The target is a heat-shock protein from Prevotellaceae.

Target sequence: MEAFKLVNFKNEYNTNMPIVRSIEGSECEAVCRSLFRSWHVNTLEEFFEKEEQEFVLLDDINAEDEDFDWNKVFNSIGIPVPNEVFINFERFNSIDVFLFKDFCKYFDDIWYPAADDIEVFDASFNWIVSVKHYGAVHYAKI

Starting binder: GLAELVRIAKNYKKSPEKALDVSPENMAALKRLSGSDDPEELIAFIEIISDMSMEELRDLVAELEQ

Folding the sequences together gives this model.
Amino acid sequence: MEAFKLVNFKNEYNTNMPIVRSIEGSECEAVCRSLFRSWHVNTLEEFFEKEEQEFVLLDDINAEDEDFDWNKVFNSIGIPVPNEVFINFERFNSIDVFLFKDFCKYFDDIWYPAADDIEVFDASFNWIVSVKHYGAVHYAKI
Amino acid sequence: GLAELVRIAKNYKKSPEKALDVSPENMAALKRLSGSDDPEELIAFIEIISDMSMEELRDLVAELEQ
Repeated sequence: MEAFKLVNFKNEYNTNMPIVRSIEGSECEAVCRSLFRSWHVNTLEEFFEKEEQEFVLLDDINAEDEDFDWNKVFNSIGIPVPNEVFINFERFNSIDVFLFKDFCKYFDDIWYPAADDIEVFDASFNWIVSVKHYGAVHYAKI
Repeated sequence: GLAELVRIAKNYKKSPEKALDVSPENMAALKRLSGSDDPEELIAFIEIISDMSMEELRDLVAELEQ
């Protein structure tokens, strides 16, 4: 994630952002290739085109809403809540990993309204949830 | 730059009625990047940037700081 988010978190809570790990470099490239293979895309452009064309909008859920709840998201898409989540903030250049409980607790500090377009997935590569900077939530699963 | 605009946009989304209730550092960046000291023009600029993605905000900052 952008370094200024880590600074903001430290200033507010006096602790470090609870990132389990950041996947970078060649490891990030390998994760990205595996995800793309599972989703039958070859390039970043093809991936985002698939996201735009094929992912399903959750009509009654918006990430900007005060009552937004990740448990409702997973219930709506019909998959069990994951133990860990992988977060892409932009172009799969790095991936931050969180425990699901920490991701839910600190979502307001991780996803910034009016700025962040993110993809949320896990090590299964079987589902992706996208959250747009205007709060729209889309998903797909295989 | 980018960090200040993102924090200003986040503040606006959380409390639109307090759009200009920001740190002196953020206010200075807002005035510099918008090119204005007029409160109405500053709020209009905030409304514009609050609809942008991170990539769009980065591009805007690069253009305005050139």

All structures here are computed, so every effect on binding is a prediction, not a measurement.

## Variant 1: Pro24Glu and Arg58Glu

Problem: What do two new glutamates, Pro24Glu in helix 2 and Arg58Glu in helix 4, do to the starting binder?

Solution: The pair is predicted to weaken binding greatly. Pro24 has no steady target contact, while Arg58 forms salt bridges with the target's Glu2 and Glu90. The variant has no reliable pose. Charge repulsion at 58 is the likely cause, though neither change is tested alone.

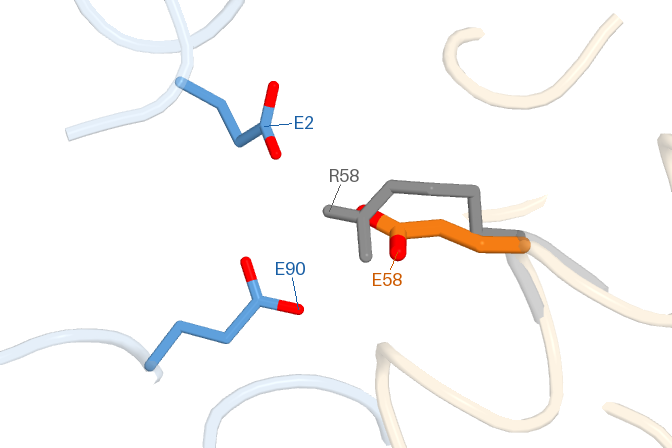
Arg58Glu overlaid on the baseline pose, with the old side chain gray, the new one orange, and target Glu2 and Glu90 blue. Dashes in these pictures mark polar contacts in a single prediction; some don't hold up in repeat predictions, and the text doesn't count them.

## Variant 2: Val6Met

Problem: How does Val6Met, a longer side chain in helix 1, fare?

Solution: It is predicted to weaken binding. Val6 nestles against target Phe4, Tyr112 and Ala115. With methionine the binder's placement becomes uncertain, suggesting that compact valine suits these particular surroundings better.

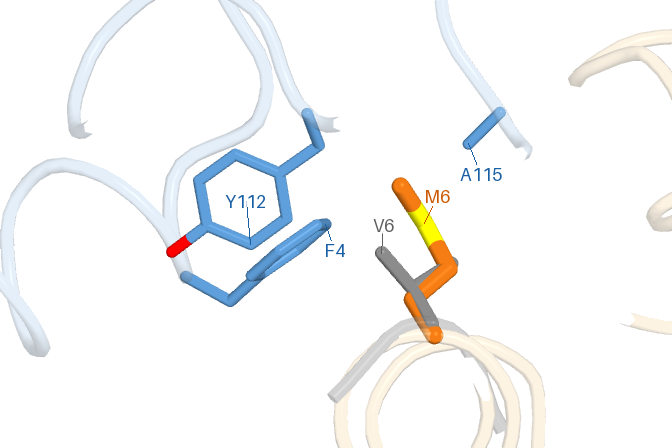
Val6Met beside target Phe4, Tyr112 and Ala115.

## Variant 3: Lys10Leu

Problem: What happens when Lys10Leu removes a charge from helix 1?

Solution: Predicted binding weakens sharply. Lys10 lies along target Tyr112 and Pro113 and hydrogen-bonds to the backbone of Asp108. Leucine's side chain cannot donate that bond, which may be why no convincing complex emerges.

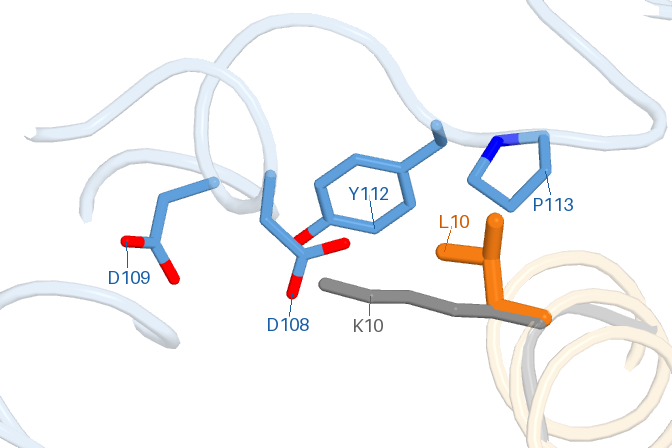
Lys10Leu overlaid on the baseline pose, near target Asp108, Tyr112 and Pro113.

## Variant 4: Ala3Trp

Problem: What does an aromatic ring early in helix 1, Ala3Trp, do?

Solution: The change is predicted to weaken binding severely. Ala3 touches target Phe4 with just a methyl group. Tryptophan gives no dependable pose, perhaps because it needs far more room.

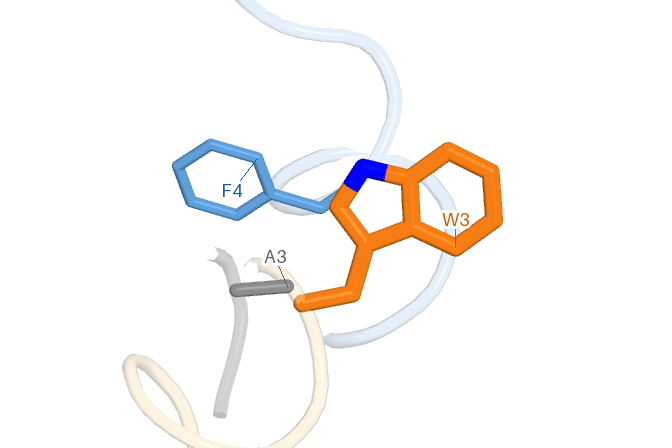
Ala3Trp next to target Phe4.

## Variant 5: Met54Lys

Problem: How does Met54Lys in helix 4 affect binding?

Solution: Binding is predicted to weaken greatly. Met54 rests on target Ala115, and their backbones share a hydrogen bond. Lysine could in principle keep that bond, so the uncertain pose may reflect the cost of burying a charge.

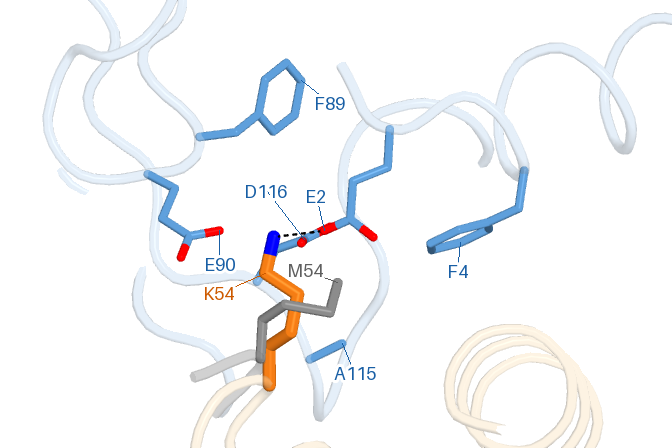
Met54Lys among target Glu2, Phe4, Glu90 and Ala115.

## Variant 6: Ser53Trp

Problem: What follows from Ser53Trp, in the loop before helix 4?

Solution: This is predicted to weaken binding substantially, and the starting design remains the baseline. Ser53 sits against target His133, whereas the variant cannot be placed reliably. The large ring probably crowds this spot.

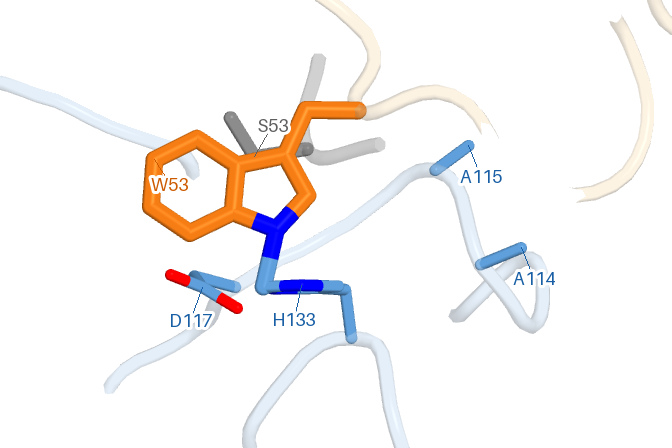
Ser53Trp near target Asp117 and His133.

## Variant 7: Lys10Arg and Ser53Asn

Problem: What do Lys10Arg and Ser53Asn do together?

Solution: They are predicted to strengthen binding greatly, and both enter the baseline. Arg10 keeps lysine's contacts and adds a salt bridge to target Asp109. Asn53 still touches target His133 and gains a hydrogen bond to Asp117, while the binder's Met54 picks up target Glu2. Both new side chains plausibly suit this acidic surface, but their contributions cannot be separated.

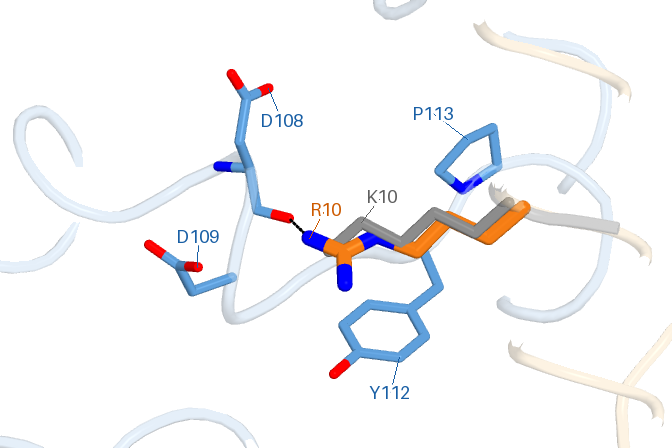
Lys10Arg with target Asp108, Asp109, Tyr112 and Pro113.

## Variant 8: Val6Met

Problem: With Arg10 and Asn53 in place, what does Val6Met do?

Solution: Here it is predicted to weaken binding sharply. Valine's packing against target Phe4, Tyr112 and Ala115 gives way to an uncertain pose, so this baseline also seems to accommodate methionine poorly.

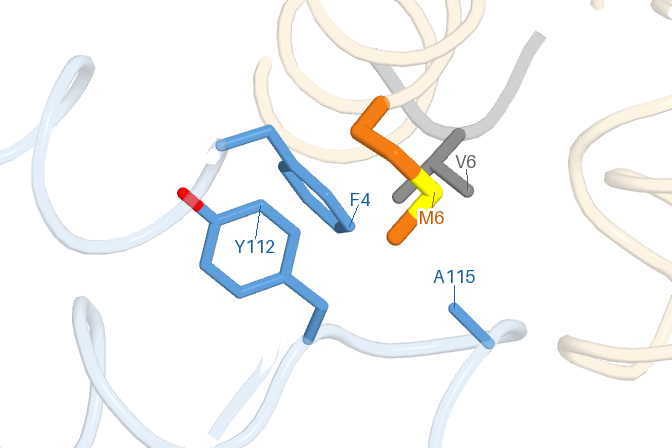
Val6Met facing target Phe4, Tyr112 and Ala115.

## Variant 9: Arg10Met

Problem: How does Arg10Met, long but uncharged, compare with the baseline?

Solution: Much weaker binding is predicted. Methionine keeps the packing against target Tyr112 and Pro113 but loses the bonds to Asp108 and Asp109. The binder's Lys13 and Leu57 also lose packing, although its Glu55 now reaches target Glu90 and Arg91. Nonpolar contact alone appears insufficient at position 10.

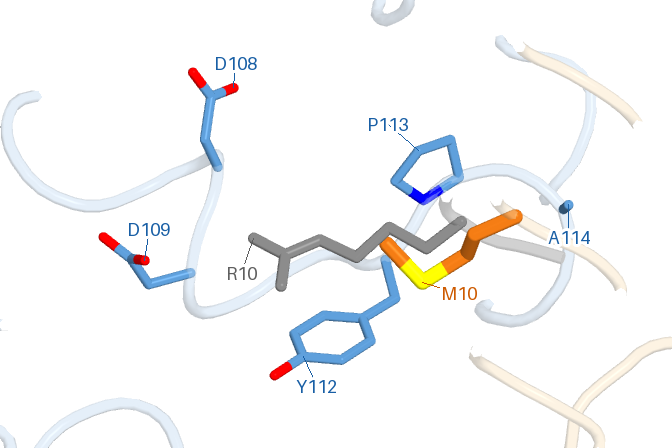
Arg10Met beside target Asp108, Asp109, Tyr112 and Pro113.

## Variant 10: Asn53Gly

Problem: What if Asn53Gly removes this loop side chain?

Solution: That is predicted to weaken binding greatly. Glycine only grazes target Asp117 and His133, asparagine's partners, and the binder's Met54 slips off target Glu2 and Phe4. A more flexible loop may hold the neighbouring helix less steadily.

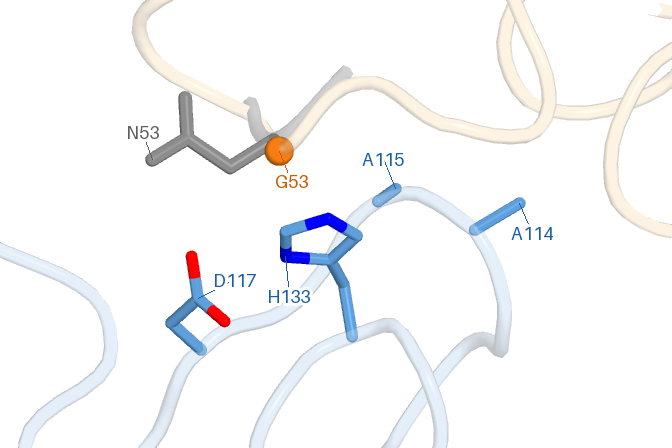
Asn53Gly near target Ala114, Ala115, Asp117 and His133.

## Variant 11: Arg7Met

Problem: What is the effect of Arg7Met in helix 1?

Solution: It is predicted to strengthen binding and joins the baseline. Arg7 hydrogen-bonds to target Asn8, which methionine merely brushes. Meanwhile, the binder's Arg10 shifts its salt bridge from target Asp109 to Asp108. These contacts do not clearly explain the gain.

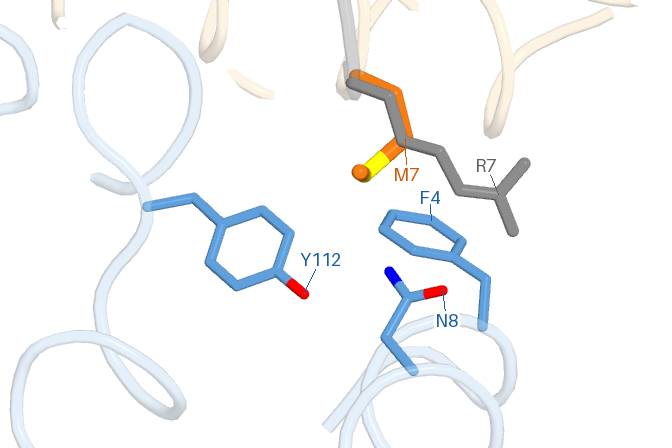
Arg7Met with target Phe4, Asn8 and Tyr112.

## Variant 12: Ala9Gln and Arg58Glu

Problem: How does Ala9Gln in helix 1 fare when paired with Arg58Glu?

Solution: Together they are predicted to weaken binding severely, with no trustworthy pose. Ala9 hardly reaches target Ala114, whereas Arg58 pairs with target Glu2 and Glu90. The charge reversal is again the main suspect, though glutamine could contribute.

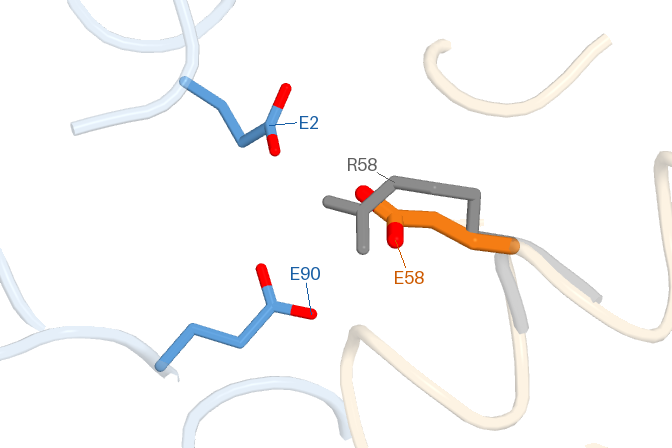
Arg58Glu overlaid on the baseline pose, beside target Glu2 and Glu90.

## Variant 13: Val6Met

Problem: What does Val6Met do on the current baseline?

Solution: It is now predicted to strengthen binding, and it is carried forward. Met6 keeps valine's contacts with target Phe4 and Tyr112 but leaves Ala115. The binder's Met7 gains target Phe4, its Met54 gains target Glu90, and its Lys13 trades packing against target Ala114 for a hydrogen bond to the Pro113 backbone. Its Asn53 loses both partners.

Only Arg7Met distinguishes this sequence from variant 8, so the effect depends on that neighbour. The two methionines may pack around Phe4 together.

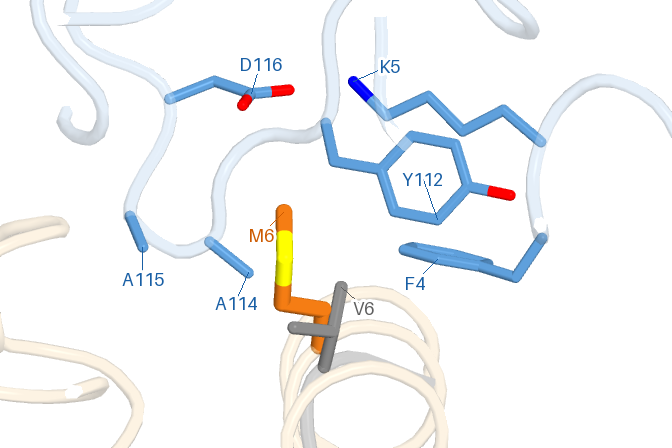
Val6Met among target Phe4, Lys5, Tyr112 and Ala115.

## Variant 14: Met6Ser and Arg10Tyr

Problem: What comes of combining Met6Ser with Arg10Tyr?

Solution: Predicted binding weakens greatly, and the pose is unresolved. Serine is probably too small and polar to replace methionine against target Phe4 and Tyr112, and tyrosine cannot form arginine's salt bridge with target Asp108. Either change, or both, could be responsible.

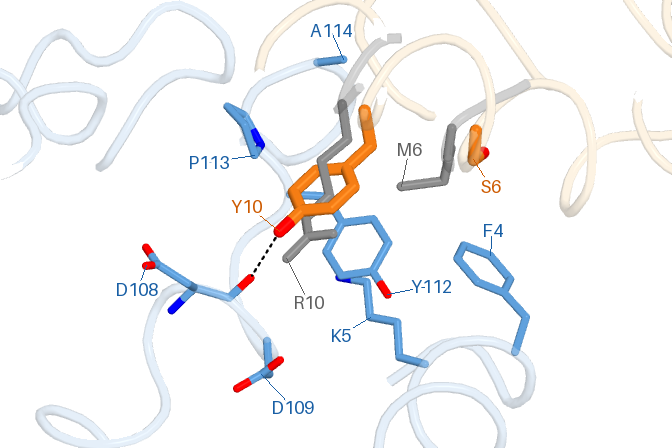
Met6Ser and Arg10Tyr with target Phe4, Asp108, Tyr112 and Pro113.

## Variant 15: Met6Ala

Problem: How does Met6Ala, small but still nonpolar, perform?

Solution: It is predicted to weaken binding sharply. Alanine touches target Phe4 but no longer Tyr112, and the contacts gained by the binder's Met7, Lys13 and Met54 in variant 13 disappear. Its Lys13 and Asn53 recover their earlier partners, apparently without compensating. Reach seems to matter here.

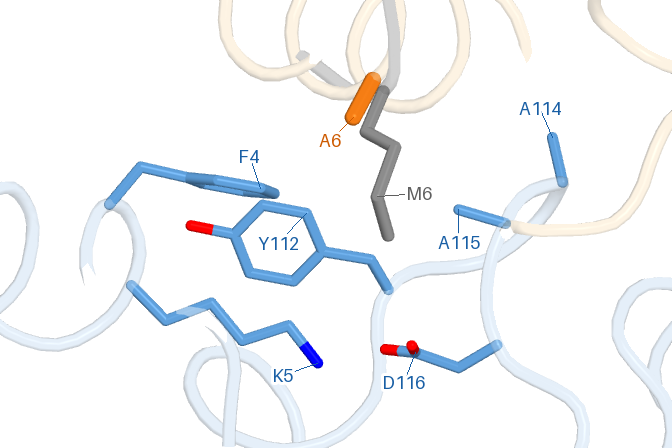
Met6Ala beside target Phe4 and Tyr112.

## Variant 16: Met6Glu

Problem: What about Met6Glu, similar in length but charged?

Solution: This change is predicted to weaken binding greatly, leaving no credible pose. Methionine lies against the rings of target Phe4 and Tyr112, where a carboxylate would probably shed water with little in return.

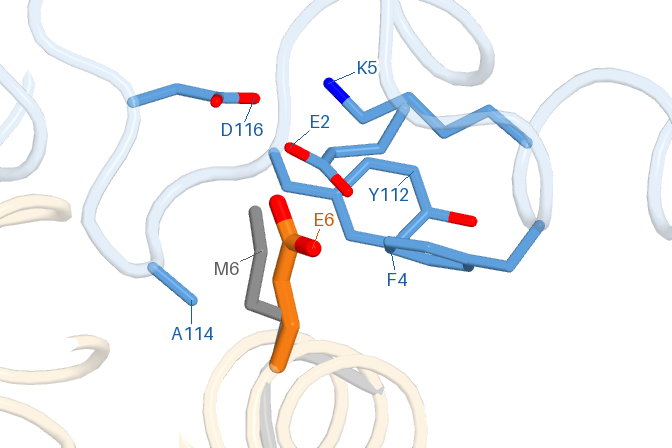
Met6Glu overlaid on the baseline pose, near target Phe4, Tyr112 and Asp116.

## Variant 17: Arg10Leu

Problem: With Met6 and Met7 in place, what does Arg10Leu do?

Solution: Binding is predicted to weaken substantially, so the baseline stands. Leucine still meets target Tyr112 and Pro113 but makes neither of arginine's bonds to Asp108. The binder's Lys14 loses its salt bridge to that residue too. As with methionine at position 10, the missing charged tip is the likely cause.

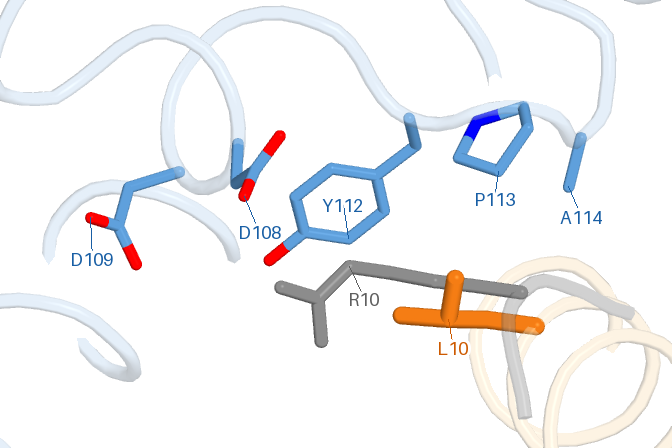
Arg10Leu with target Asp108, Tyr112 and Pro113.

## What this target wants

The best design is variant 13, carrying Val6Met, Arg7Met, Lys10Arg and Ser53Asn. Its interface is modelled with confidence, and it is predicted to bind far more strongly than the start.

Final binder: GLAELMMIARNYKKSPEKALDVSPENMAALKRLSGSDDPEELIAFIEIISDMNMEELRDLVAELEQ

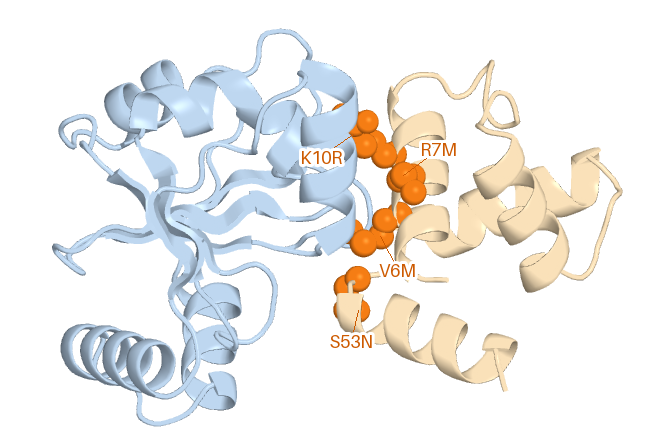
The final complex, with the target pale blue, the binder pale orange, and side chains that differ from the start as orange spheres.

The predictions favor nonpolar packing from helix 1 against target Phe4 and Tyr112: a small alanine at binder position 3 and methionines at 6 and 7. Met6 is preferred only alongside Met7; beside Arg7, valine does better. Position 10 calls for a long, positive hydrogen-bond donor that lies along target Tyr112 and Pro113 and reaches Asp108. The binder's Lys13 and Lys14 engage the same stretch.

Further along the binder, the models favor Met54 and Leu57 against target Ala115, and Arg58 facing target Glu2 and Glu90. The backbone of binder Asp51 hydrogen-bonds to target His133. A modest polar residue suits loop position 53, although Asn53 has no steady target contact in the final model.

The predictions argue against tryptophan at binder positions 3 or 53, glycine at 53, lysine at 54, alanine or glutamate at 6, and nonpolar side chains at 10. Glutamate at 58 is probably best avoided too, though it appears only in paired changes.